Engineer: The target is peptidyl-tRNA hydrolase, with this sequence: MVLVARKDLKLSAGKLAVQCAHAATSCTLVATRNEKRLFERWKNNGARKICLQVDNLQSLQVIAGQAQSANLITHIVKDAGHTEIPPGTVTVLGIGPGPRRSIDAIVRELKPY

The starting minibinder is: SILDDFLNMSPEELEKFWDDMDKNDGKGLTDEELRDMADELEERGFTFENPEDMSDEDRYIAIFAALVAAYFYFNA

This is the structural model for those sequences.
């Protein structure tokens, strides 16, 4: 599973961690219902999550579109409001759990967060 | 404990928990509470790779990633 965060928002560590955990939770719940084998494989391999960065919303949306076209589990987290950024702001994209080669093909060039 | 309360949440309660944490900019738990949760996770068999070399951001992400993993391990 990979989590793609917008570096341009300069989220605090606590905010980033919550947004990433939310994306991971939503993706994993989908996997438990629709992709049980991929969920069990991911869980049994330590439930690994990798946080990557993009520079802006447009780059995040391109990655999301590529993951969706590859039929990968995706979830876009939007800020709930009353925080350091406007409500409805897209912050984190979750991708997976899924086949590592399929995910790597989309995110290989992204920098670690 | 905070960890025990978290592990006993329904899927619906878990989604609300993350939404509530988000509305507080992640300030629902202090750095000390997060460290205590990491210690409890280690006592339950979760380990963190290279904890001494992690940045604060990486540590927070690792702790919350472990919380998500623990939830699904114990509620599967």
């Amino acid at each position: 599973m990979v989590l793609v965060a917008r570096k341009d928002l300069k989220l605090s560590a606590g905010k980033l961690a919550v947004q990433c955990a939310h994306a991971a939770t939503s993706c994993t719940l989908v996997a438990t219902r629709n992709e049980k084998r991929l969920f069990e494989r991911w869980k049994n391999n330590g439930a690994r999550k990798i946080c990557l960065q993009v520079d802006n919303l447009q780059s995040l949306q391109v990655i999301a579109g590529q993951a969706q076209s590859a039929n990968l589990i995706t979830h876009i987290v939007k800020d709930a409001g009353h925080t350091e950024i406007p409500p409805g702001t897209v912050t984190v994209l979750g991708i997976g759990p899924g086949p590592r080669r399929s995910i790597d093909a989309i995110v290989r060039e992204l920098k670690p967060y | 404990s905070i960890l025990d309360d978290f592990l006993n949440m329904s899927p619906e309660e878990l989604e609300k928990f993350w939404d509530d944490m988000d509305k507080n900019d992640g300030k629902g738990l202090t750095d000390e509470e997060l460290r205590d949760m990491a210690d409890e996770l280690e006592e339950r068999g979760f380990t963190f790779e290279n904890p001494e070399d992690m940045s604060d951001e990486d540590r927070y992400i690792a702790i919350f990633a472990a919380l998500v993993a623990a939830y699904f391990y114990f509620n599967a």

Analyst: All structures and binding changes here are computed, and none is confirmed by measurement.

Engineer: Before I order the binder substitutions Trp18Leu + Asp25Gln, do they hurt binding?

Analyst: Yes, predicted binding suffers badly, and no reliable pose emerges. Binder Trp18 lies against target Ala21, His22 and Thr25, hydrogen-bonding to the last, while binder Asp25 forms a salt bridge with target Lys15. Leucine lacks the broad ring and glutamine the charge, so either could be responsible.

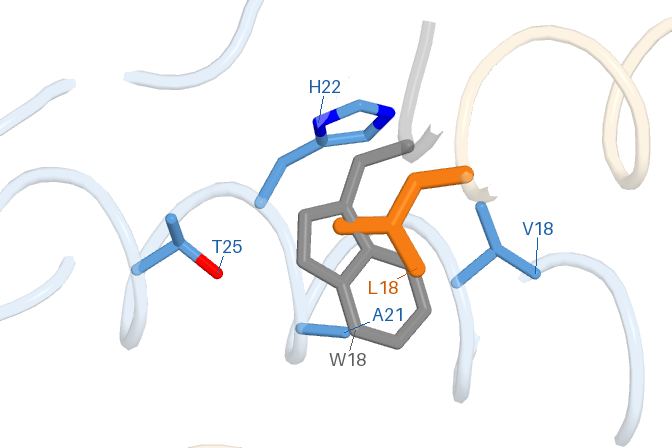
Trp18Leu beside target Val18, Ala21, His22 and Thr25, with the old side chain gray, the new one orange and target residues blue. Throughout, dashed lines are the polar contacts of just the one model drawn; the text counts only contacts that most of the models share.

Engineer: Does Asp25Leu + Ala69Leu strengthen or weaken the complex?

Analyst: It weakens the predicted complex greatly, leaving the binder's placement uncertain. Leucine cannot pair with target Lys15, and the other substitution adds bulk where binder Ala69 only grazes target Ala47 and Lys49.

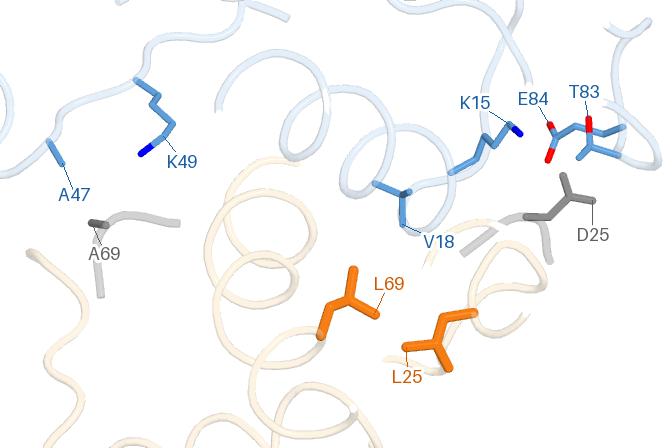
Asp25Leu + Ala69Leu laid onto the earlier pose, near target Lys15, Ala47, Lys49 and Thr83.

Engineer: Classify the effect of Trp18Leu + Asp25Tyr on binding: increased, decreased or unchanged.

Analyst: Sharply decreased in the prediction, with no dependable pose. Tyrosine brings a ring to the binder's loop, but the design again lacks both the tryptophan and the charge facing target Lys15.

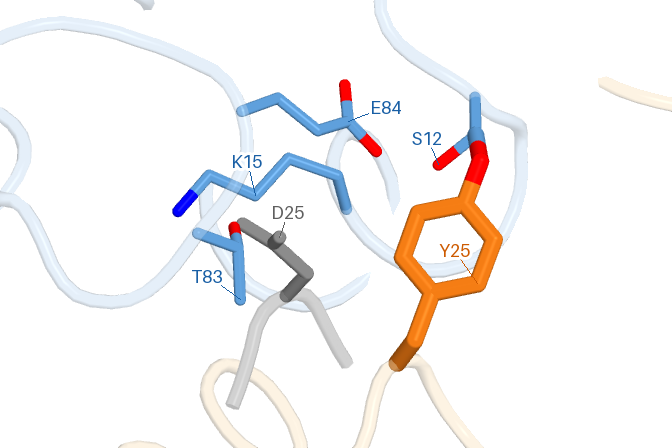
Asp25Tyr near target Ser12, Lys15, Thr83 and Glu84.

Engineer: Say whether Glu15Ala + Asp25Glu + Phe72Tyr hurts or helps.

Analyst: It is predicted to hurt severely, and the pose is unresolved. Alanine cannot make binder Glu15's hydrogen bonds to target His22 and Ser26. Glutamate keeps Asp25's charge but lengthens its reach, and tyrosine adds a hydroxyl where binder Phe72 meets target Thr28, Leu29, Thr32 and Phe39. Their effects cannot be separated.

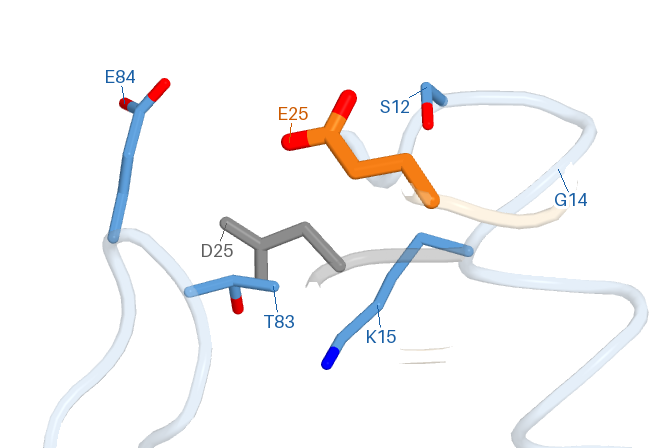
Asp25Glu near target Gly14, Lys15, Thr83 and Glu84.

Engineer: Could you help me understand how Lys23Thr + Asp25Tyr affects recognition?

Analyst: Predicted recognition suffers heavily, without a credible pose. Threonine shortens a side chain resting on target Ala80, and tyrosine removes the charge paired with target Lys15. Every replacement of binder Asp25 so far fares badly, suggesting that its short acidic side chain matters, though none comes alone.

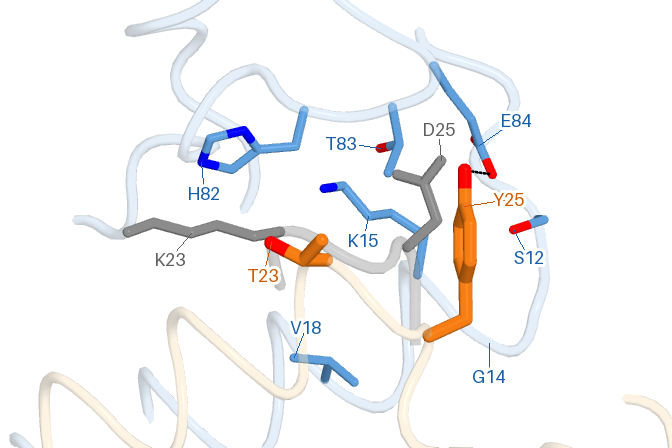
Lys23Thr + Asp25Tyr near target Lys15, His82, Thr83 and Glu84.

Engineer: Could Glu15Ile + Asp22Ala weaken the interaction?

Analyst: Unlikely; it is predicted to strengthen it, and this becomes the parent sequence. Binder Ile15 trades hydrogen bonds for packing against target His22 and Thr25. Binder Ala22 keeps the backbone hydrogen bond to target Lys15, gives up the salt bridge there and the bonds to Gln19 and Ala80, and removes an acid from beside target Asp79. Better packing and less repulsion may outweigh those losses.

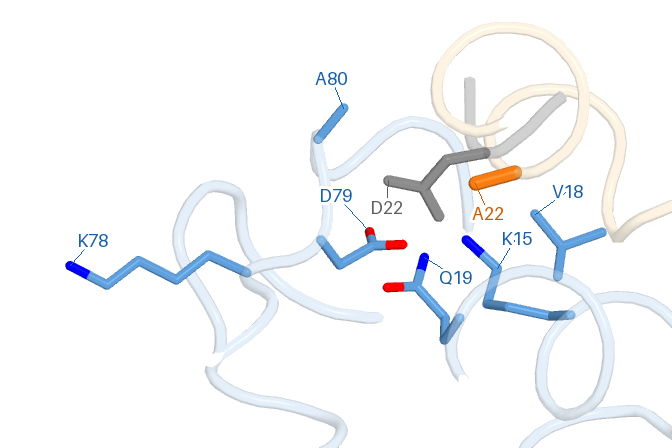
Asp22Ala near target Lys15, Gln19, Asp79 and Ala80.

Engineer: Before I order Trp18Met + Phe64Glu, does it hurt binding?

Analyst: Yes, predicted binding drops steeply, with no trustworthy pose. Both binder rings cover target Val18, and Phe64 also covers target Ala17. Methionine offers less surface, and burying glutamate against these nonpolar residues is probably costly.

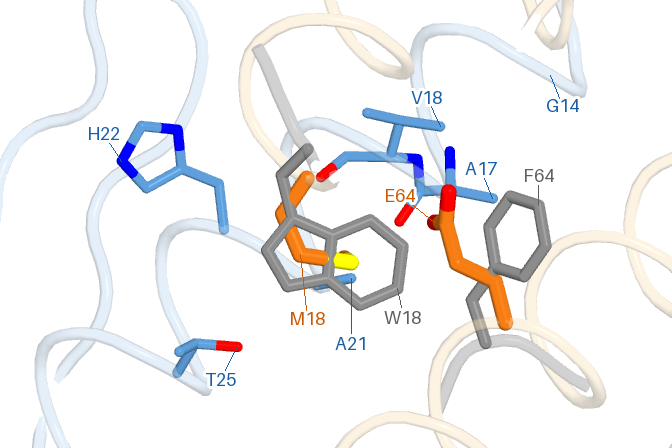
Trp18Met + Phe64Glu laid onto the earlier pose, near target Ala17, Val18, Ala21 and His22.

Engineer: Does Pro11Gly + Trp18Phe strengthen or weaken the complex?

Analyst: Neither, by prediction, so the parent sequence stays. Binder Phe18 still covers target Val18, Ala21 and His22, but loses the packing and hydrogen bond with Thr25. Glycine loosens the contact with target Leu29, while binder Glu12 gains a salt bridge to target Arg33. Given the leucine and methionine variants, an aromatic ring at binder position 18 may matter more than its hydrogen bond.

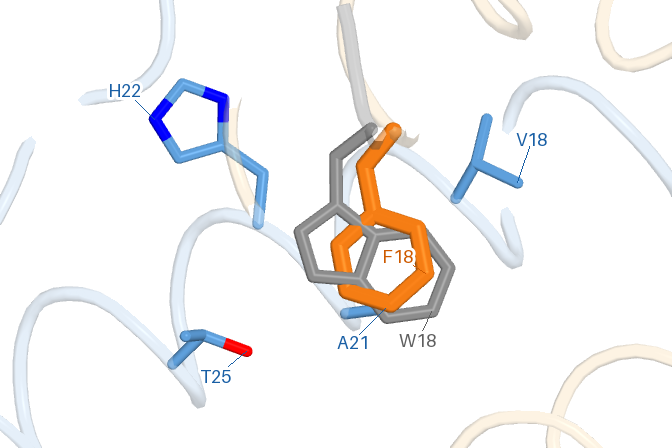
Trp18Phe beside target Val18, Ala21, His22 and Thr25.

Engineer: How would you classify binding with Ile61Gly + Tyr73Leu?

Analyst: Greatly decreased, in the model. Binder Ile61 sits against target Leu16 and Ala17, whereas glycine only brushes Ala17 and may destabilize the binder's helix. Binder Leu73 gains contact with target Lys43, apparently too little to compensate.

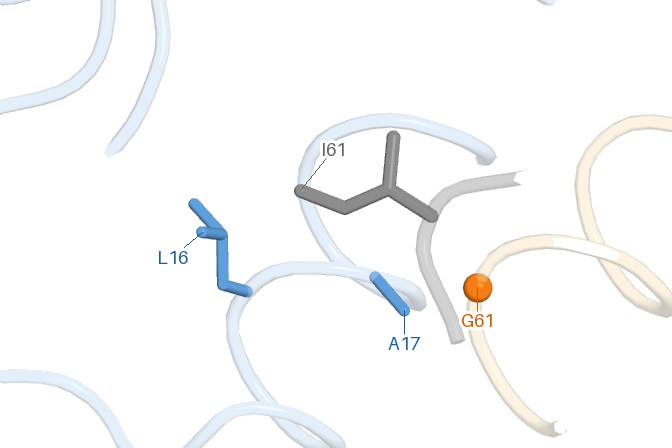
Ile61Gly beside target Leu16 and Ala17.

Engineer: Say whether Ile15Ala + Asp19Glu hurts or helps.

Analyst: It hurts predicted binding greatly, and no convincing pose remains. Alanine removes most of the side chain touching target His22 and Thr25, and glutamate's extra length may disturb binder Asp19's hydrogen bond to that histidine.

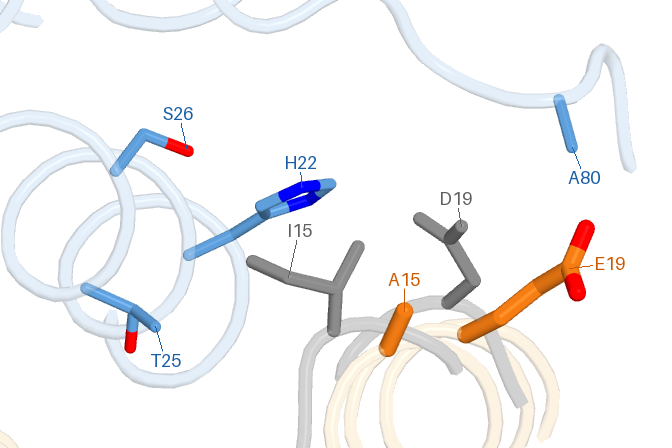
Ile15Ala + Asp19Glu near target His22, Thr25, Ser26 and Ala80.

Engineer: What does Leu14Phe + Tyr73Arg do to recognition?

Analyst: Predicted recognition looks essentially the same, and neither is kept. Phenylalanine rests on target Thr25 as leucine does, and arginine, like tyrosine, hardly reaches target Lys43.

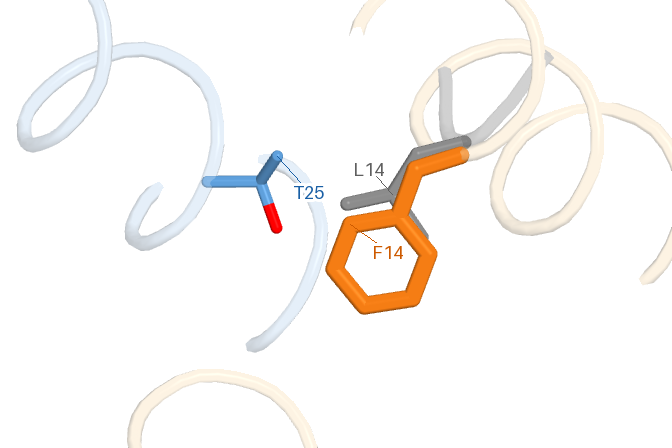
Leu14Phe beside target Thr25.

Engineer: Could Asp19Tyr + Phe64Asn + Val68Leu weaken the interaction?

Analyst: Yes, the prediction is far weaker, with no settled pose. Tyrosine replaces the acid bonded to target His22, and asparagine puts a polar group against target Ala17 and Val18. Leucine may crowd target Ala21 and Ala24, where binder Val68 fits.

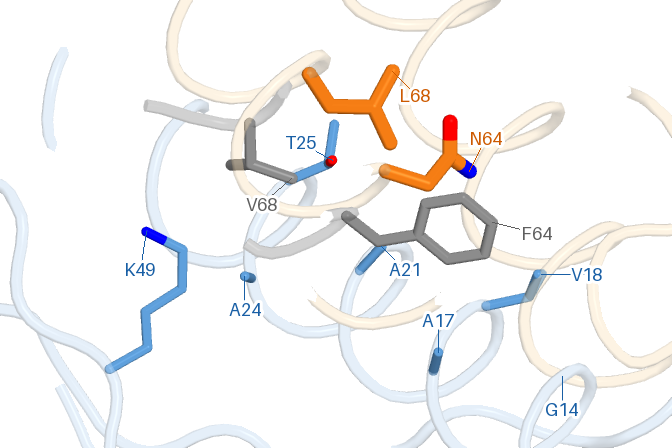
Phe64Asn + Val68Leu laid onto the earlier pose, near target Ala17, Val18, Ala21 and Ala24.

Engineer: Before I order Leu14Tyr + Val68Met + Phe72His, does it hurt binding?

Analyst: Yes, predicted binding suffers greatly, and the placement is unreliable. Tyrosine adds a hydroxyl near target Thr25, methionine lengthens the side chain facing target Ala21 and Ala24, and histidine brings polarity to target Leu29 and Phe39. Crowding or poorer hydrophobic packing could explain it.

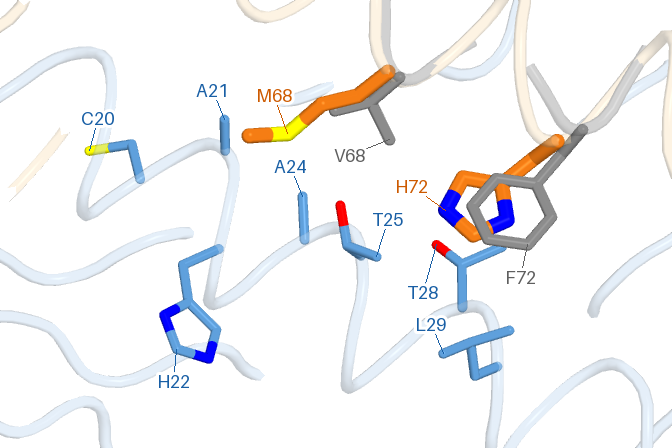
Val68Met + Phe72His laid onto the earlier pose, near target Ala21, Ala24, Thr28 and Leu29.

Engineer: Does Gly26Pro + Ala69Met strengthen or weaken the complex?

Analyst: It weakens the modelled complex. Methionine gains contact with target Ala47, but proline loses glycine's light touch on target Gly14, Lys15 and Val18. Neighbouring binder Asp25 loses its salt bridge and backbone hydrogen bond to target Lys15, perhaps because proline restricts the loop's shape.

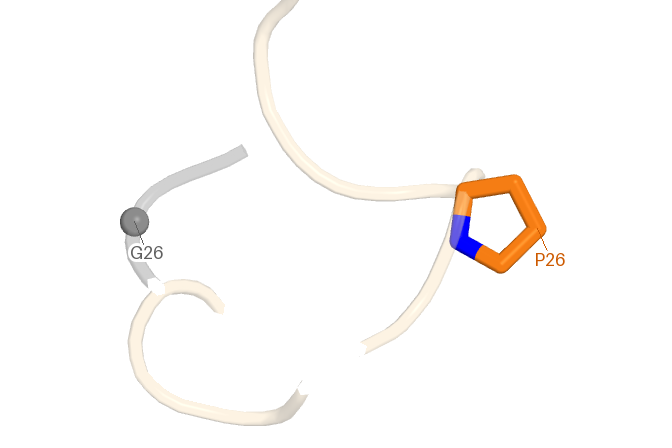
Gly26Pro with the old binder laid onto the new pose and no target residue close enough to draw.

Engineer: Classify the effect of Asp19His + Met21Val + Ile61Phe.

Analyst: Predicted binding is much decreased, with no clear pose. Histidine replaces the acid bonded to target His22, valine shortens the reach toward target Val18, and phenylalanine may be too large beside target Leu16 and Ala17. Any could contribute.

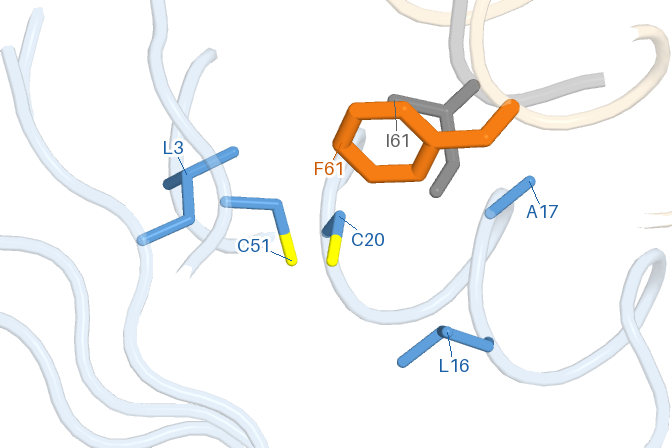
Ile61Phe near target Leu16, Ala17 and Cys20.

Engineer: Say whether Glu57Ser + Tyr73Lys hurts or helps.

Analyst: Neither, in the prediction, so the parent sequence stands. Serine keeps glutamate's contact with target Ala13, suggesting that the charge is dispensable. Lysine, like tyrosine, only skims target Lys43.

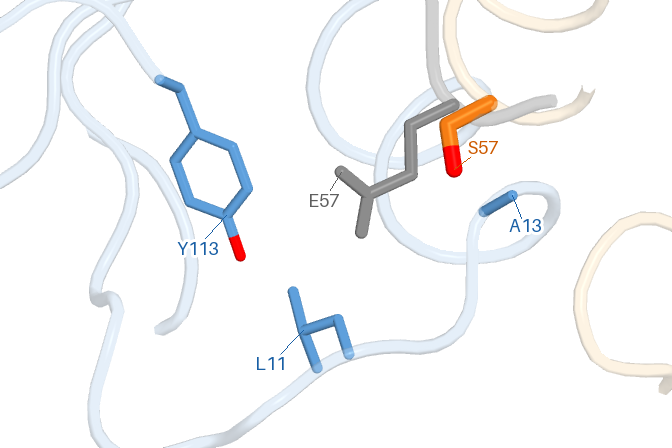
Glu57Ser near target Leu11, Ala13 and Tyr113.

Engineer: How does Tyr60Arg + Ala69Asp affect recognition?

Analyst: Predicted recognition improves, making this the parent sequence. Binder Asp69 forms a salt bridge with target Lys49, which leucine and methionine cannot offer. That plausibly drives the gain, though it is not isolated. Arginine gives up tyrosine's packing on target Ala13 and Gly14, and binder Ala65 loses its backbone hydrogen bond to target Lys49.

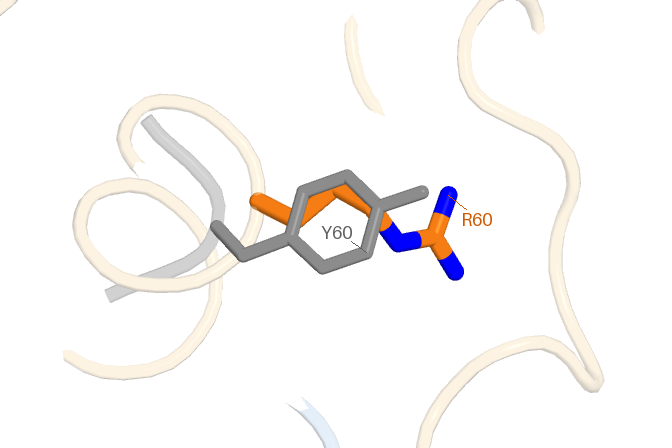
Tyr60Arg with the old binder laid onto the new pose and no target residue close enough to draw.

Engineer: Could Asp4Ser + Ala22Asp + Asp36Glu weaken the interaction?

Analyst: Yes, it is predicted to weaken it. Binder positions 4 and 36 make no lasting target contact. Binder Asp22 regains its bonds to target Lys15 and Gln19 but again sits near target Asp79, while binder Ile15 loses target Thr25 and binder Asp19 loses target His22. An acid here may cost more than its bonds return.

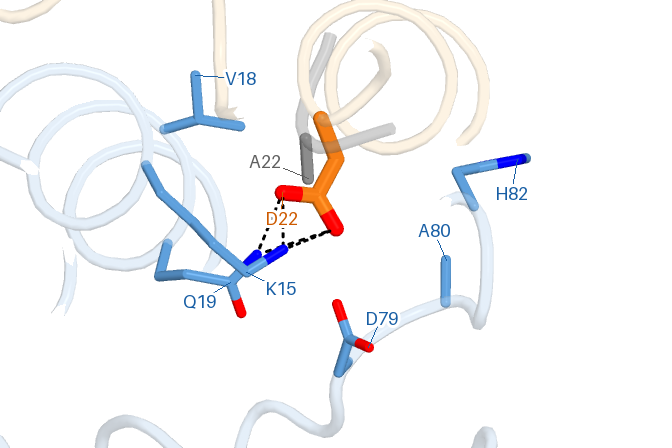
Ala22Asp near target Lys15, Gln19, Asp79 and Ala80.

Engineer: Before I order Ala65Ser + Tyr73His + Ala76Gln, does it hurt binding?

Analyst: No, it is predicted to help, and all three are kept. Binder Ser65 adds a hydrogen bond to target Lys49, and binder Val68 regains contact with target Ala24. Histidine and glutamine only graze target Lys43, and binder Ala76's contact with target Phe39 is lost. Serine is a plausible contributor, but the credit cannot be divided.

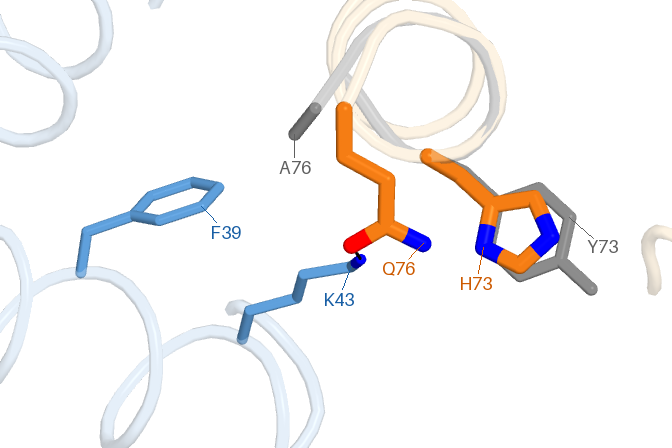
Tyr73His + Ala76Gln near target Phe39 and Lys43.

Engineer: Which design is best overall?

Analyst: That last one, carrying Glu15Ile + Asp22Ala + Tyr60Arg + Ala65Ser + Ala69Asp + Tyr73His + Ala76Gln. It is predicted to bind far better than the start, with a confidently modelled interface: SILDDFLNMSPEELIKFWDDMAKNDGKGLTDEELRDMADELEERGFTFENPEDMSDEDRRIAIFSALVDAYFHFNQ

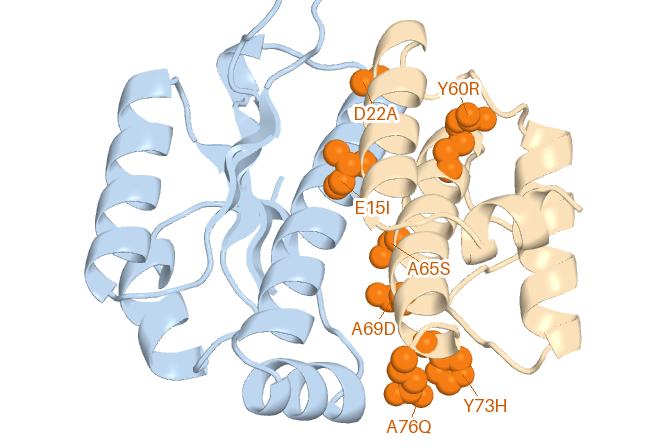
The final complex, with the target pale blue, the binder pale orange and side chains that differ from the start as orange spheres.

Engineer: What does this target want from a binder?

Analyst: The predictions favor hydrophobic coverage of the target helix running through Ala17, Val18, Ala21, Thr25 and Leu29. On the binder, that means isoleucine at 15, an aromatic ring at 18, aliphatic Ile61 and Val68, and phenylalanines at 64 and 72. Around these, they favor short polar partners: binder Asp25 for target Lys15, Asp19 for target His22, and Ser65 and Asp69 for target Lys49. Binder positions 57 and 73 appear tolerant.

They disfavor an acid at binder position 22 near target Asp79, proline at 26, polar replacements for the phenylalanines, glycine at 61, and extra bulk at 61 or 68. Since every trial combines substitutions, each single-position preference remains an inference.